Tuning a nanobody against a Dehalococcoides NYN domain

The target, an NYN domain-containing protein from Dehalococcoides mccartyi: MMSGVLSSTRNVYTKVMVFIDAGYLKSSLESYHMGGIIDYSKIIEKLVNGRQLLRTYYYTAKIEKPPTPLWERLQQEQQRLFSSIAHQPYMEVRLGRLQFTKDGEAHQKGVDVLIAIDMLRFAIKHNYDTAILLSGDGDFADIIRMVKDEGRLVEIATFDGSKSFALQSSCDVCTEITKEWLKDCHK

The starting binder, a 125-residue nanobody: DVQLVESGGGLVQPGGSLRLSCAASGRISFFNVIGWFRQAPGKAREFVVAIVSNVIIKDAVSLEGRFTISRDNAKNTVYLQINSLRPEDTAVYYCASLDLLKNPNYNDPSAYDYWGQGTLVTVSS

Modelled complex:
Amino acid sequence: MMSGVLSSTRNVYTKVMVFIDAGYLKSSLESYHMGGIIDYSKIIEKLVNGRQLLRTYYYTAKIEKPPTPLWERLQQEQQRLFSSIAHQPYMEVRLGRLQFTKDGEAHQKGVDVLIAIDMLRFAIKHNYDTAILLSGDGDFADIIRMVKDEGRLVEIATFDGSKSFALQSSCDVCTEITKEWLKDCHK
Amino acid sequence: DVQLVESGGGLVQPGGSLRLSCAASGRISFFNVIGWFRQAPGKAREFVVAIVSNVIIKDAVSLEGRFTISRDNAKNTVYLQINSLRPEDTAVYYCASLDLLKNPNYNDPSAYDYWGQGTLVTVSS
């Protein structure tokens, strides 16, 4: 029984950081009709799979200069959400910005840049052995390759219907999160 | 890519109450508005009330307290409670979805990308 054991052993001392695109996670769970019933910590625990979780980073866009009273109330709702997440163990919230056009459209700025910068800077500093990225955006493929060039491992977690060939071809492991996969992640 | 199904309409007497439901599916973000509109016979579609996240959006028509919106996030369902029903409330009631990041005009029916089929509310005269 000597072949096959060497290639897949996961060490409980392997240091893992998790990087979550919050908008992707939330919208994906809601597309499964599971938005209110899933415990995010169980998703993270299952992805980490007995390894050493150092930190989970949760990336979203902050309403910074609300242009109307409605956006002021949404900003207050968003702050309560951020506080709730930040009180969970080993969780950190990282914030890009919502920018508003003259026509009132809102655009997220800096979220993808923050994810990319953090994944790479922590890899360069050797702060983790494995990055787990929860995103379906193929634009991360180049940063994934750069992290791997620094000698770190990259796993991605994607939902059905949002897979990207660029993501799958760039990472070391791709986990598909299906409704079946989520059965034991209920609150 | 949002699907919406209304239910709960029917025939009621003046002064009665109804609760309408809007079951939503598909991708709904923190910034998606779920709005209720109504269309009386021969009239334009009229904004009633909406909700985005846990924030209620009202205008002058809905401010008399007869129309109350709420949501159940676990069921991904929005409710419209209509109290003290009057004959002029007779209409087809629609729920609709708008991405507030793309279009801020939540009281304009033309801004909404996804619509339910509607549920009829009839208040007897």

The site centred on a helical stretch of the target carrying Leu70, Trp71, Arg73, Leu74, Glu77 and Gln78, with Leu98 and Ala106 on nearby strands. All three of the nanobody's binding loops, CDR1, CDR2 and CDR3, reached it. Residues are numbered sequentially along each chain, not by an antibody scheme.

Every structure and binding effect here came from computation, not experiment. Each variant was built on and compared with the best design so far, called the working design.

1. Asn54Ala + Ile57Phe, both in CDR2, ranked far worse. Asn54 had rested against the target's Glu77 and Ile57 against its Leu70, but the variant had no reliable placement. Losing a polar partner for the glutamate or crowding the leucine with a ring could each have been responsible.

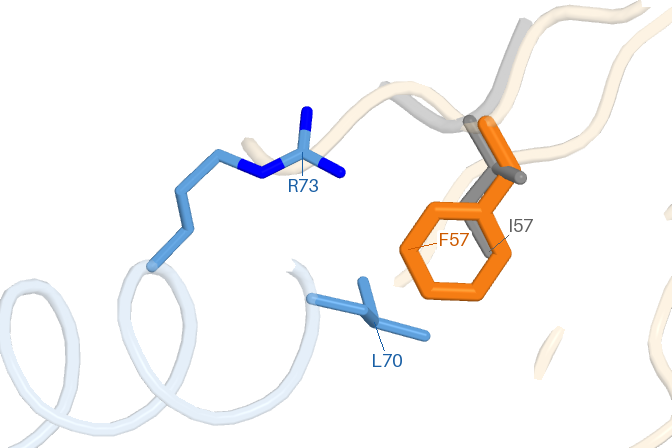
Ile57Phe overlaid on the earlier pose near target Leu70 and Arg73, with the old side chain gray, the new one orange and target residues blue. These views use one predicted model apiece and draw its polar contacts as dashes; only those that persist from model to model count as bonds in the text.

2. Ile28Asn + Tyr106Leu made binding far less likely, by the model, and left the pose uncertain. Ile28 in CDR1 had made no steady contact, whereas Tyr106 in CDR3 had covered the target's Leu70. Leucine may have been too short to replace that ring, though neither mutation was tested alone.

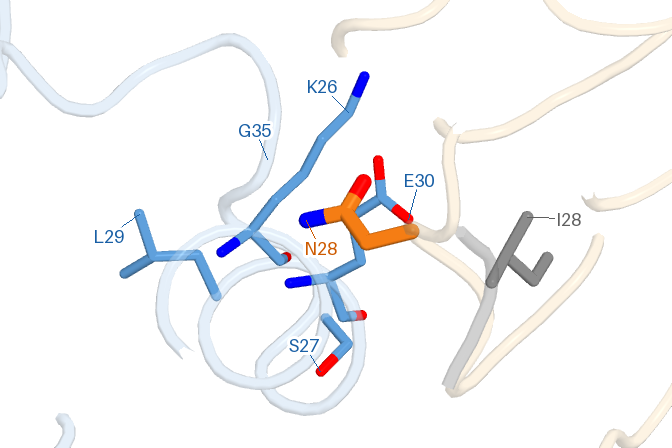
Ile28Asn overlaid on the earlier pose, near target Lys26, Ser27 and Glu30.

3. With Arg27Gly + Phe30Tyr in CDR1, the design ranked far worse and could not be placed with confidence. Arg27 had no lasting partner, but Phe30 had lain across the target's Leu74, Glu77 and Gln78. An added hydroxyl might have fitted poorly there, or glycine might have loosened the loop.

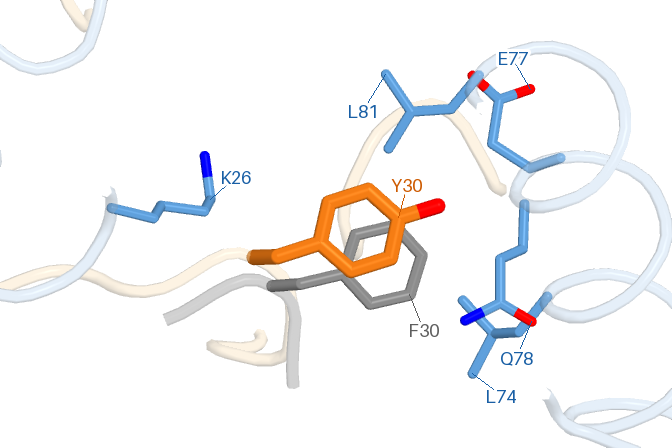
Phe30Tyr with target Leu74, Glu77, Gln78 and Leu81.

4. Ser29Thr + Val55Asp also ranked far worse, with no dependable pose. Ser29 in CDR1 had no regular contact, while Val55 in CDR2 had nestled against the target's Arg73, Leu74 and Glu77. A negative charge beside a leucine and a glutamate was the likelier problem, even with an arginine nearby.

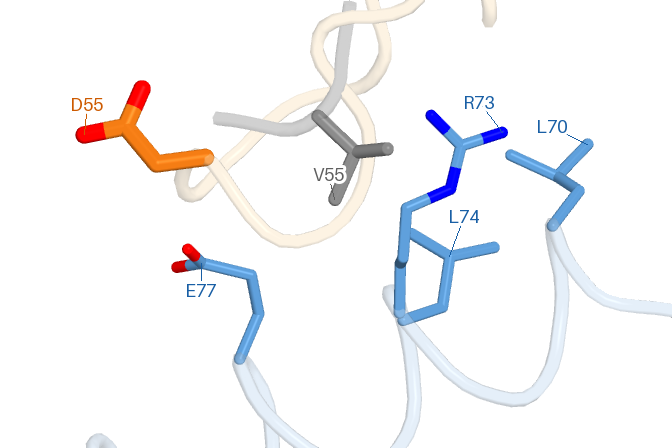
Val55Asp overlaid on the earlier pose, beside target Leu70, Arg73, Leu74 and Glu77.

5. Ile28Thr on its own was less likely to bind, by the model. This CDR1 position had not touched the target consistently, yet the variant's placement became uncertain. The contacts did not explain the loss.

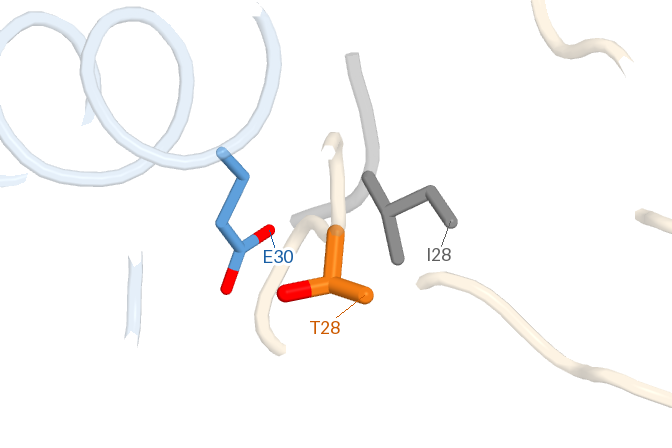
Ile28Thr overlaid on the earlier pose, near target Glu30.

6. Ser53Asn + Leu101Trp ranked far worse, and no convincing complex emerged. Ser53 in CDR2 had only grazed the target's Leu74 and Glu77. Leu101 in CDR3 had packed against the target's Leu98 and formed a backbone-to-backbone hydrogen bond with its Ala106, an arrangement that bulky tryptophan may have disrupted.

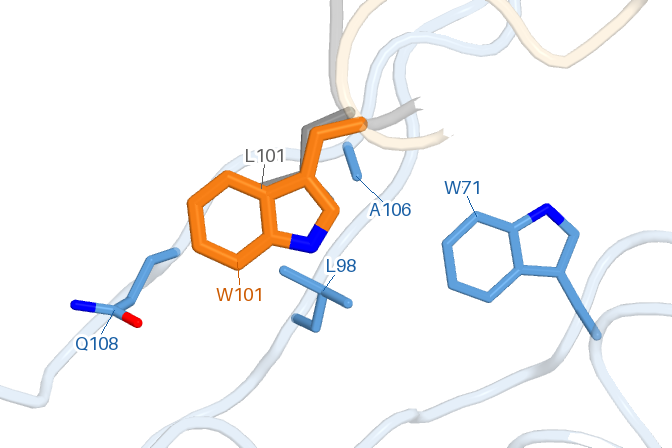
Leu101Trp with target Trp71, Leu98, Ala106 and Gln108.

7. Phe31Tyr ranked better and became the working design. The CDR1 ring kept its packing against the target's Trp71 and Leu98 and gained a hydrogen bond to Gln78. Tyrosine plausibly suited this spot because it added a polar tip without giving up the aromatic surface. Elsewhere, the binder's Gly26 formed a backbone hydrogen bond with target Ser31.

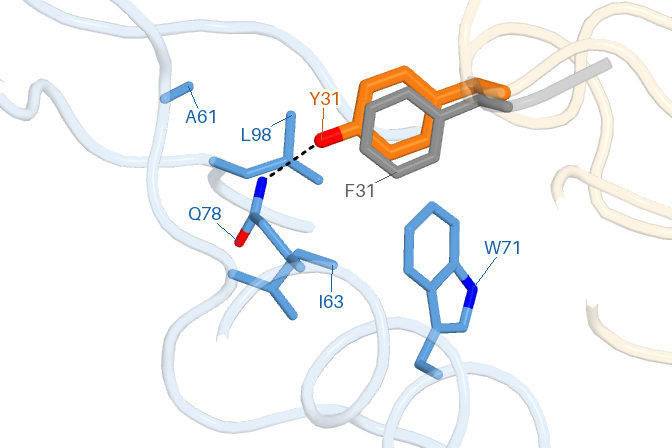
Phe31Tyr with target Trp71, Gln78 and Leu98.

8. Arg27Gln left the ranking about the same, and the working design kept arginine. In that design, this CDR1 residue touched the target's Ser27, hydrogen-bonded to its Ser28 and formed a salt bridge with its Asp160. Glutamine merely brushed target Gly35 and Gly36, which suggested that those polar contacts had contributed little overall.

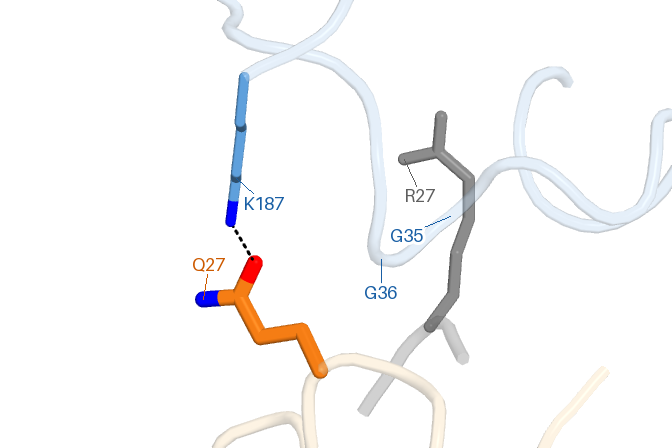
Arg27Gln near target Gly35, Gly36 and Lys187, with the old binder overlaid on the new pose.

9. Tyr31Glu + Leu101Trp was far less likely to bind, by the model, and had no trustworthy pose. Glutamate put a charge where the CDR1 ring had met the target's Trp71 and Leu98 and bonded to Gln78. Tryptophan again replaced the CDR3 leucine beside target Leu98 and Ala106. Either could have spoiled this largely hydrophobic patch.

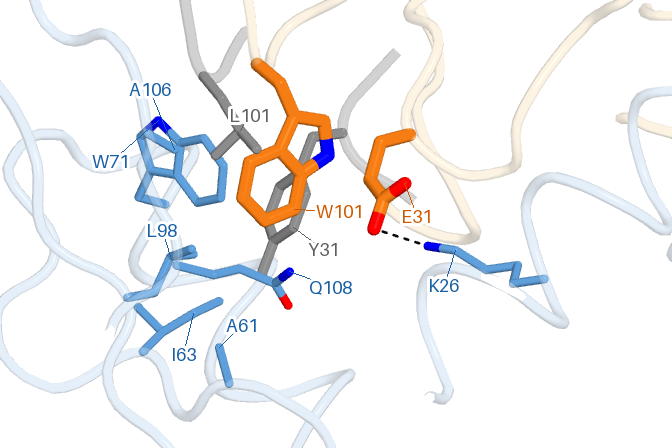
Tyr31Glu + Leu101Trp with target Trp71, Leu98 and Ala106.

10. Gly26Pro + Ile28Asp in CDR1 ranked better, and both were carried forward. Position 26 traded its backbone bond with target Ser31 for packing against Gly36. Position 28, which had skimmed target Ser27 and Glu30, now formed a salt bridge with target Lys26. The pose shifted: the binder's Arg27 paired with target Glu30 and its Phe30 reached Leu81, while its Leu101 lost hold of Ala106. Charge pairing and a stiffer loop could both have helped.

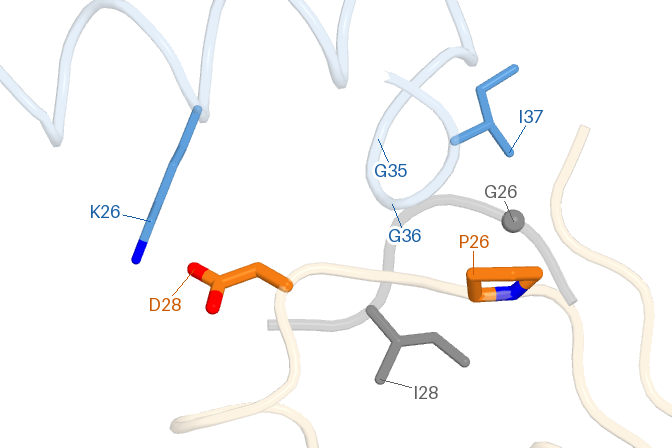
Gly26Pro + Ile28Asp near target Lys26, Gly35 and Gly36, with the old binder overlaid on the new pose.

11. After Tyr31Leu, the design ranked far worse and lost its well-defined placement. Leucine was still hydrophobic, but had neither a flat ring for the target's Trp71 and Leu98 nor a hydroxyl for its Gln78. Greasiness alone was apparently not enough at this CDR1 position.

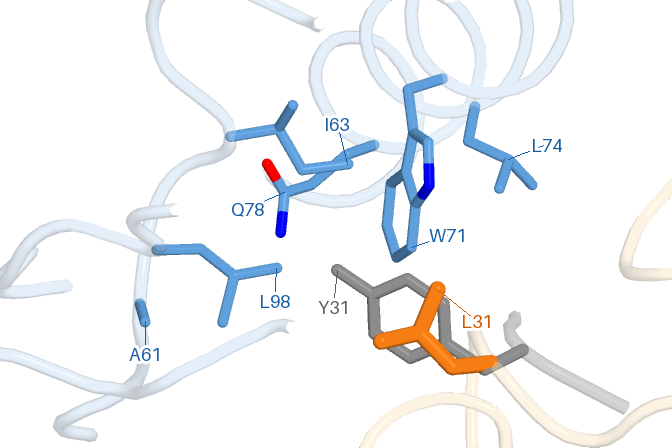
Tyr31Leu with target Trp71, Gln78 and Leu98.

12. Phe30Glu + Val52Leu made binding far less likely, by the model. Phe30 in CDR1 had spanned the target's Leu74, Glu77, Gln78 and Leu81, and Val52 in CDR2 had also touched Leu74. The nanobody moved to a different surface, with the new glutamate against target Met146 and the leucine just reaching Leu120 and Ile143. Replacing a ring with an acid beside Glu77 may have made the original site unfavorable.

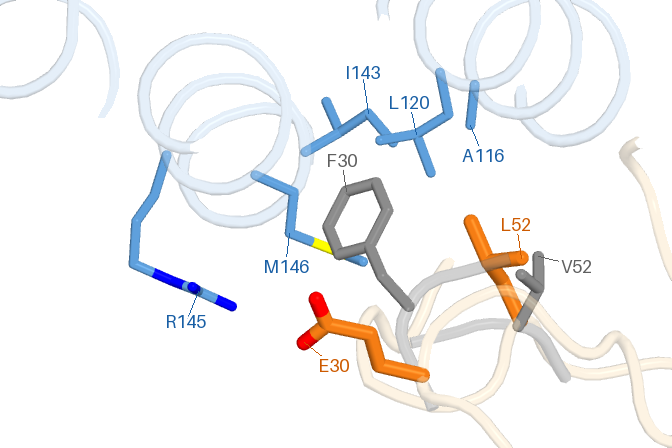
Phe30Glu + Val52Leu near target Leu120, Ile143 and Met146, with the old binder overlaid on the new pose.

13. Ser53Tyr in CDR2 ranked worse. Serine had sat at the fringe of the target's Leu74 and Glu77, whereas tyrosine lay against Ile117, Leu120 and Ile124 in a different pose. The ring probably lacked room at the original site, and its new hydrophobic contacts did not compensate.

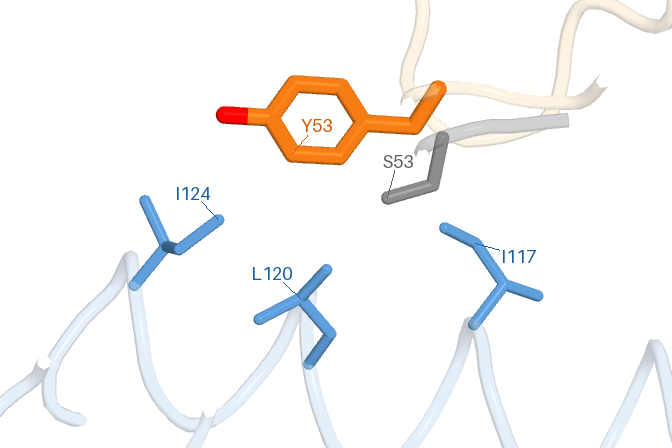
Ser53Tyr with target Ile117, Leu120 and Ile124, the old binder overlaid on the new pose.

14. The pair Phe30Gly + Leu101Tyr ranked far worse, with its position on the target unresolved. Glycine removed the CDR1 side chain that had covered the target's helix from Leu74 to Leu81, and tyrosine enlarged the CDR3 residue against its Leu98. A cavity, crowding or both could have explained the drop.

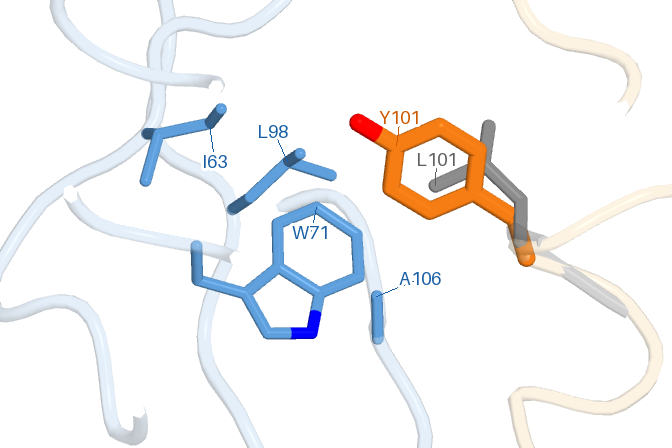
Leu101Tyr overlaid on the earlier pose, near target Trp71, Leu98 and Ala106.

15. By the model, Tyr31Phe + Val55Ala was far less likely to bind, and its pose was unreliable. Restoring phenylalanine removed the hydroxyl that bonded to the target's Gln78, while alanine trimmed the CDR2 contact with its Leu70, Arg73 and Leu74. The starting design had docked with Phe31, so the smaller residue at 55 probably shared the blame.

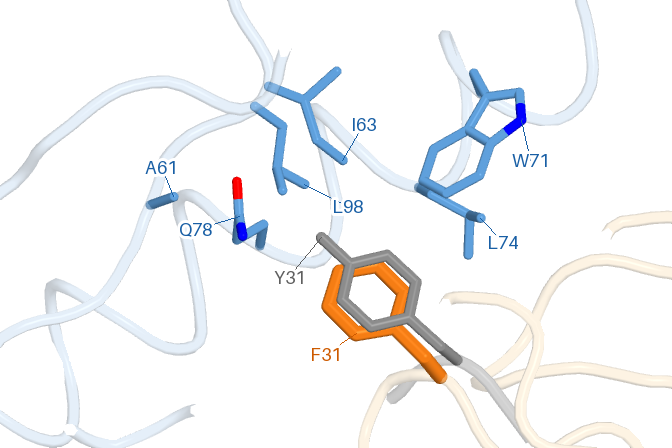
Tyr31Phe with target Trp71, Gln78 and Leu98.

16. Ser29Asp + Lys58Asn ranked better and gave a new working design. Position 29 in CDR1 went from no steady contact to a light touch on the target's Lys26, while position 58 in CDR2 had no lasting contact before or after. Binder Leu101 regained its packing and backbone bond with target Ala106, though Pro26 and Asn54 lost their packing on target Gly36 and Glu77. Extra negative charge near the lysine may have helped, but the two mutations were not separated.

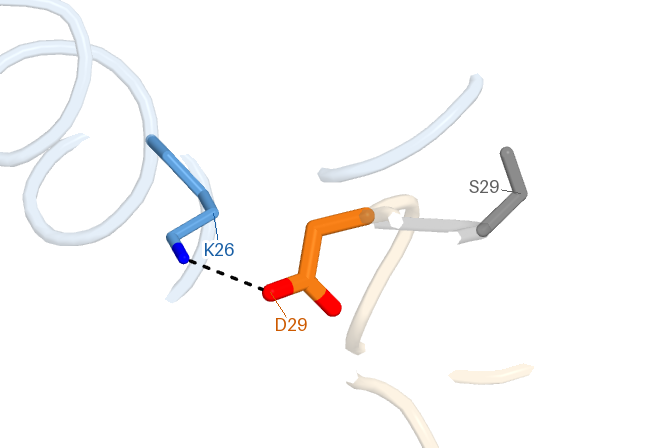
Ser29Asp near target Lys26.

17. Phe30Ser ranked far worse, leaving no credible pose. A small polar side chain could hardly cover the target's Leu74, Glu77, Gln78 and Leu81 as the ring had. This single mutation gave the clearest evidence that the modelled interface depended on the CDR1 phenylalanine.

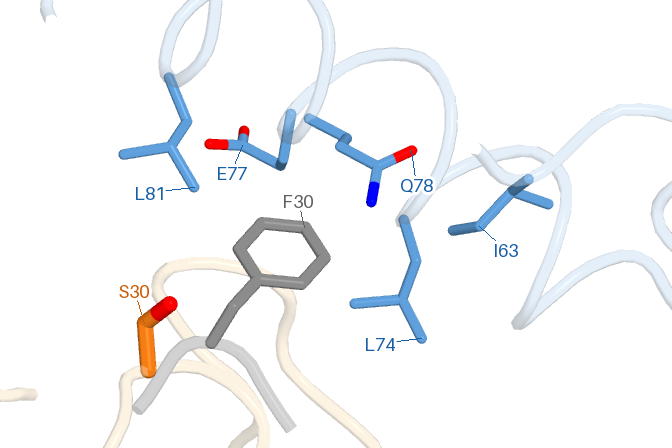
Phe30Ser overlaid on the earlier pose, near target Leu74, Glu77, Gln78 and Leu81.

The best design overall was variant 16, carrying Gly26Pro + Ile28Asp + Ser29Asp + Phe31Tyr + Lys58Asn. It ranked far better than the start and had a confidently predicted interface.

Its sequence: DVQLVESGGGLVQPGGSLRLSCAASPRDDFYNVIGWFRQAPGKAREFVVAIVSNVIINDAVSLEGRFTISRDNAKNTVYLQINSLRPEDTAVYYCASLDLLKNPNYNDPSAYDYWGQGTLVTVSS

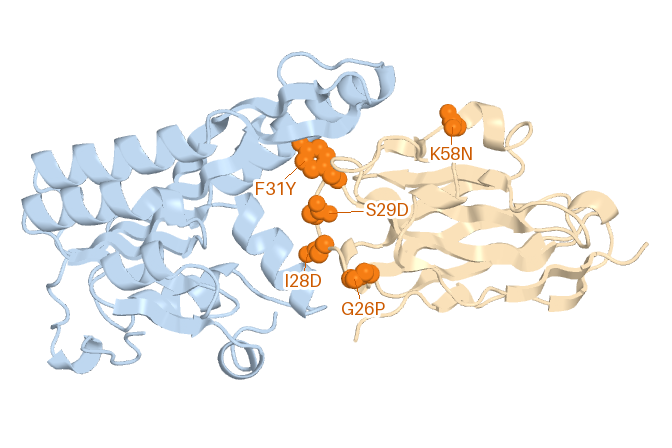
The whole final complex, with the target pale blue, the binder pale orange and side chains that differ from the start as orange spheres.

For this target, the predictions favor two aromatic anchors in CDR1: phenylalanine at 30 over the target's Leu74 and Leu81, and tyrosine at 31 against its Trp71 and Leu98, bonding to Gln78. Acidic residues at 28 and 29, near target Lys26, are favored too, though each arrived with another mutation.

Around these, the preferred designs keep compact hydrophobic residues in CDR2, with Val52, Val55 and Ile57 along the target's helix, a small Ser53, and Asn54 to hydrogen-bond with target Glu77. In CDR3, they keep Leu100 on target Trp71, Leu101 by target Leu98 and Ala106, and Tyr106 on target Leu70.

The predictions argue against removing the ring at binder position 30 or 31, or putting a large one at 53. On weaker evidence from paired mutations, they also disfavor aromatic bulk at 101 and charging or shrinking Val55.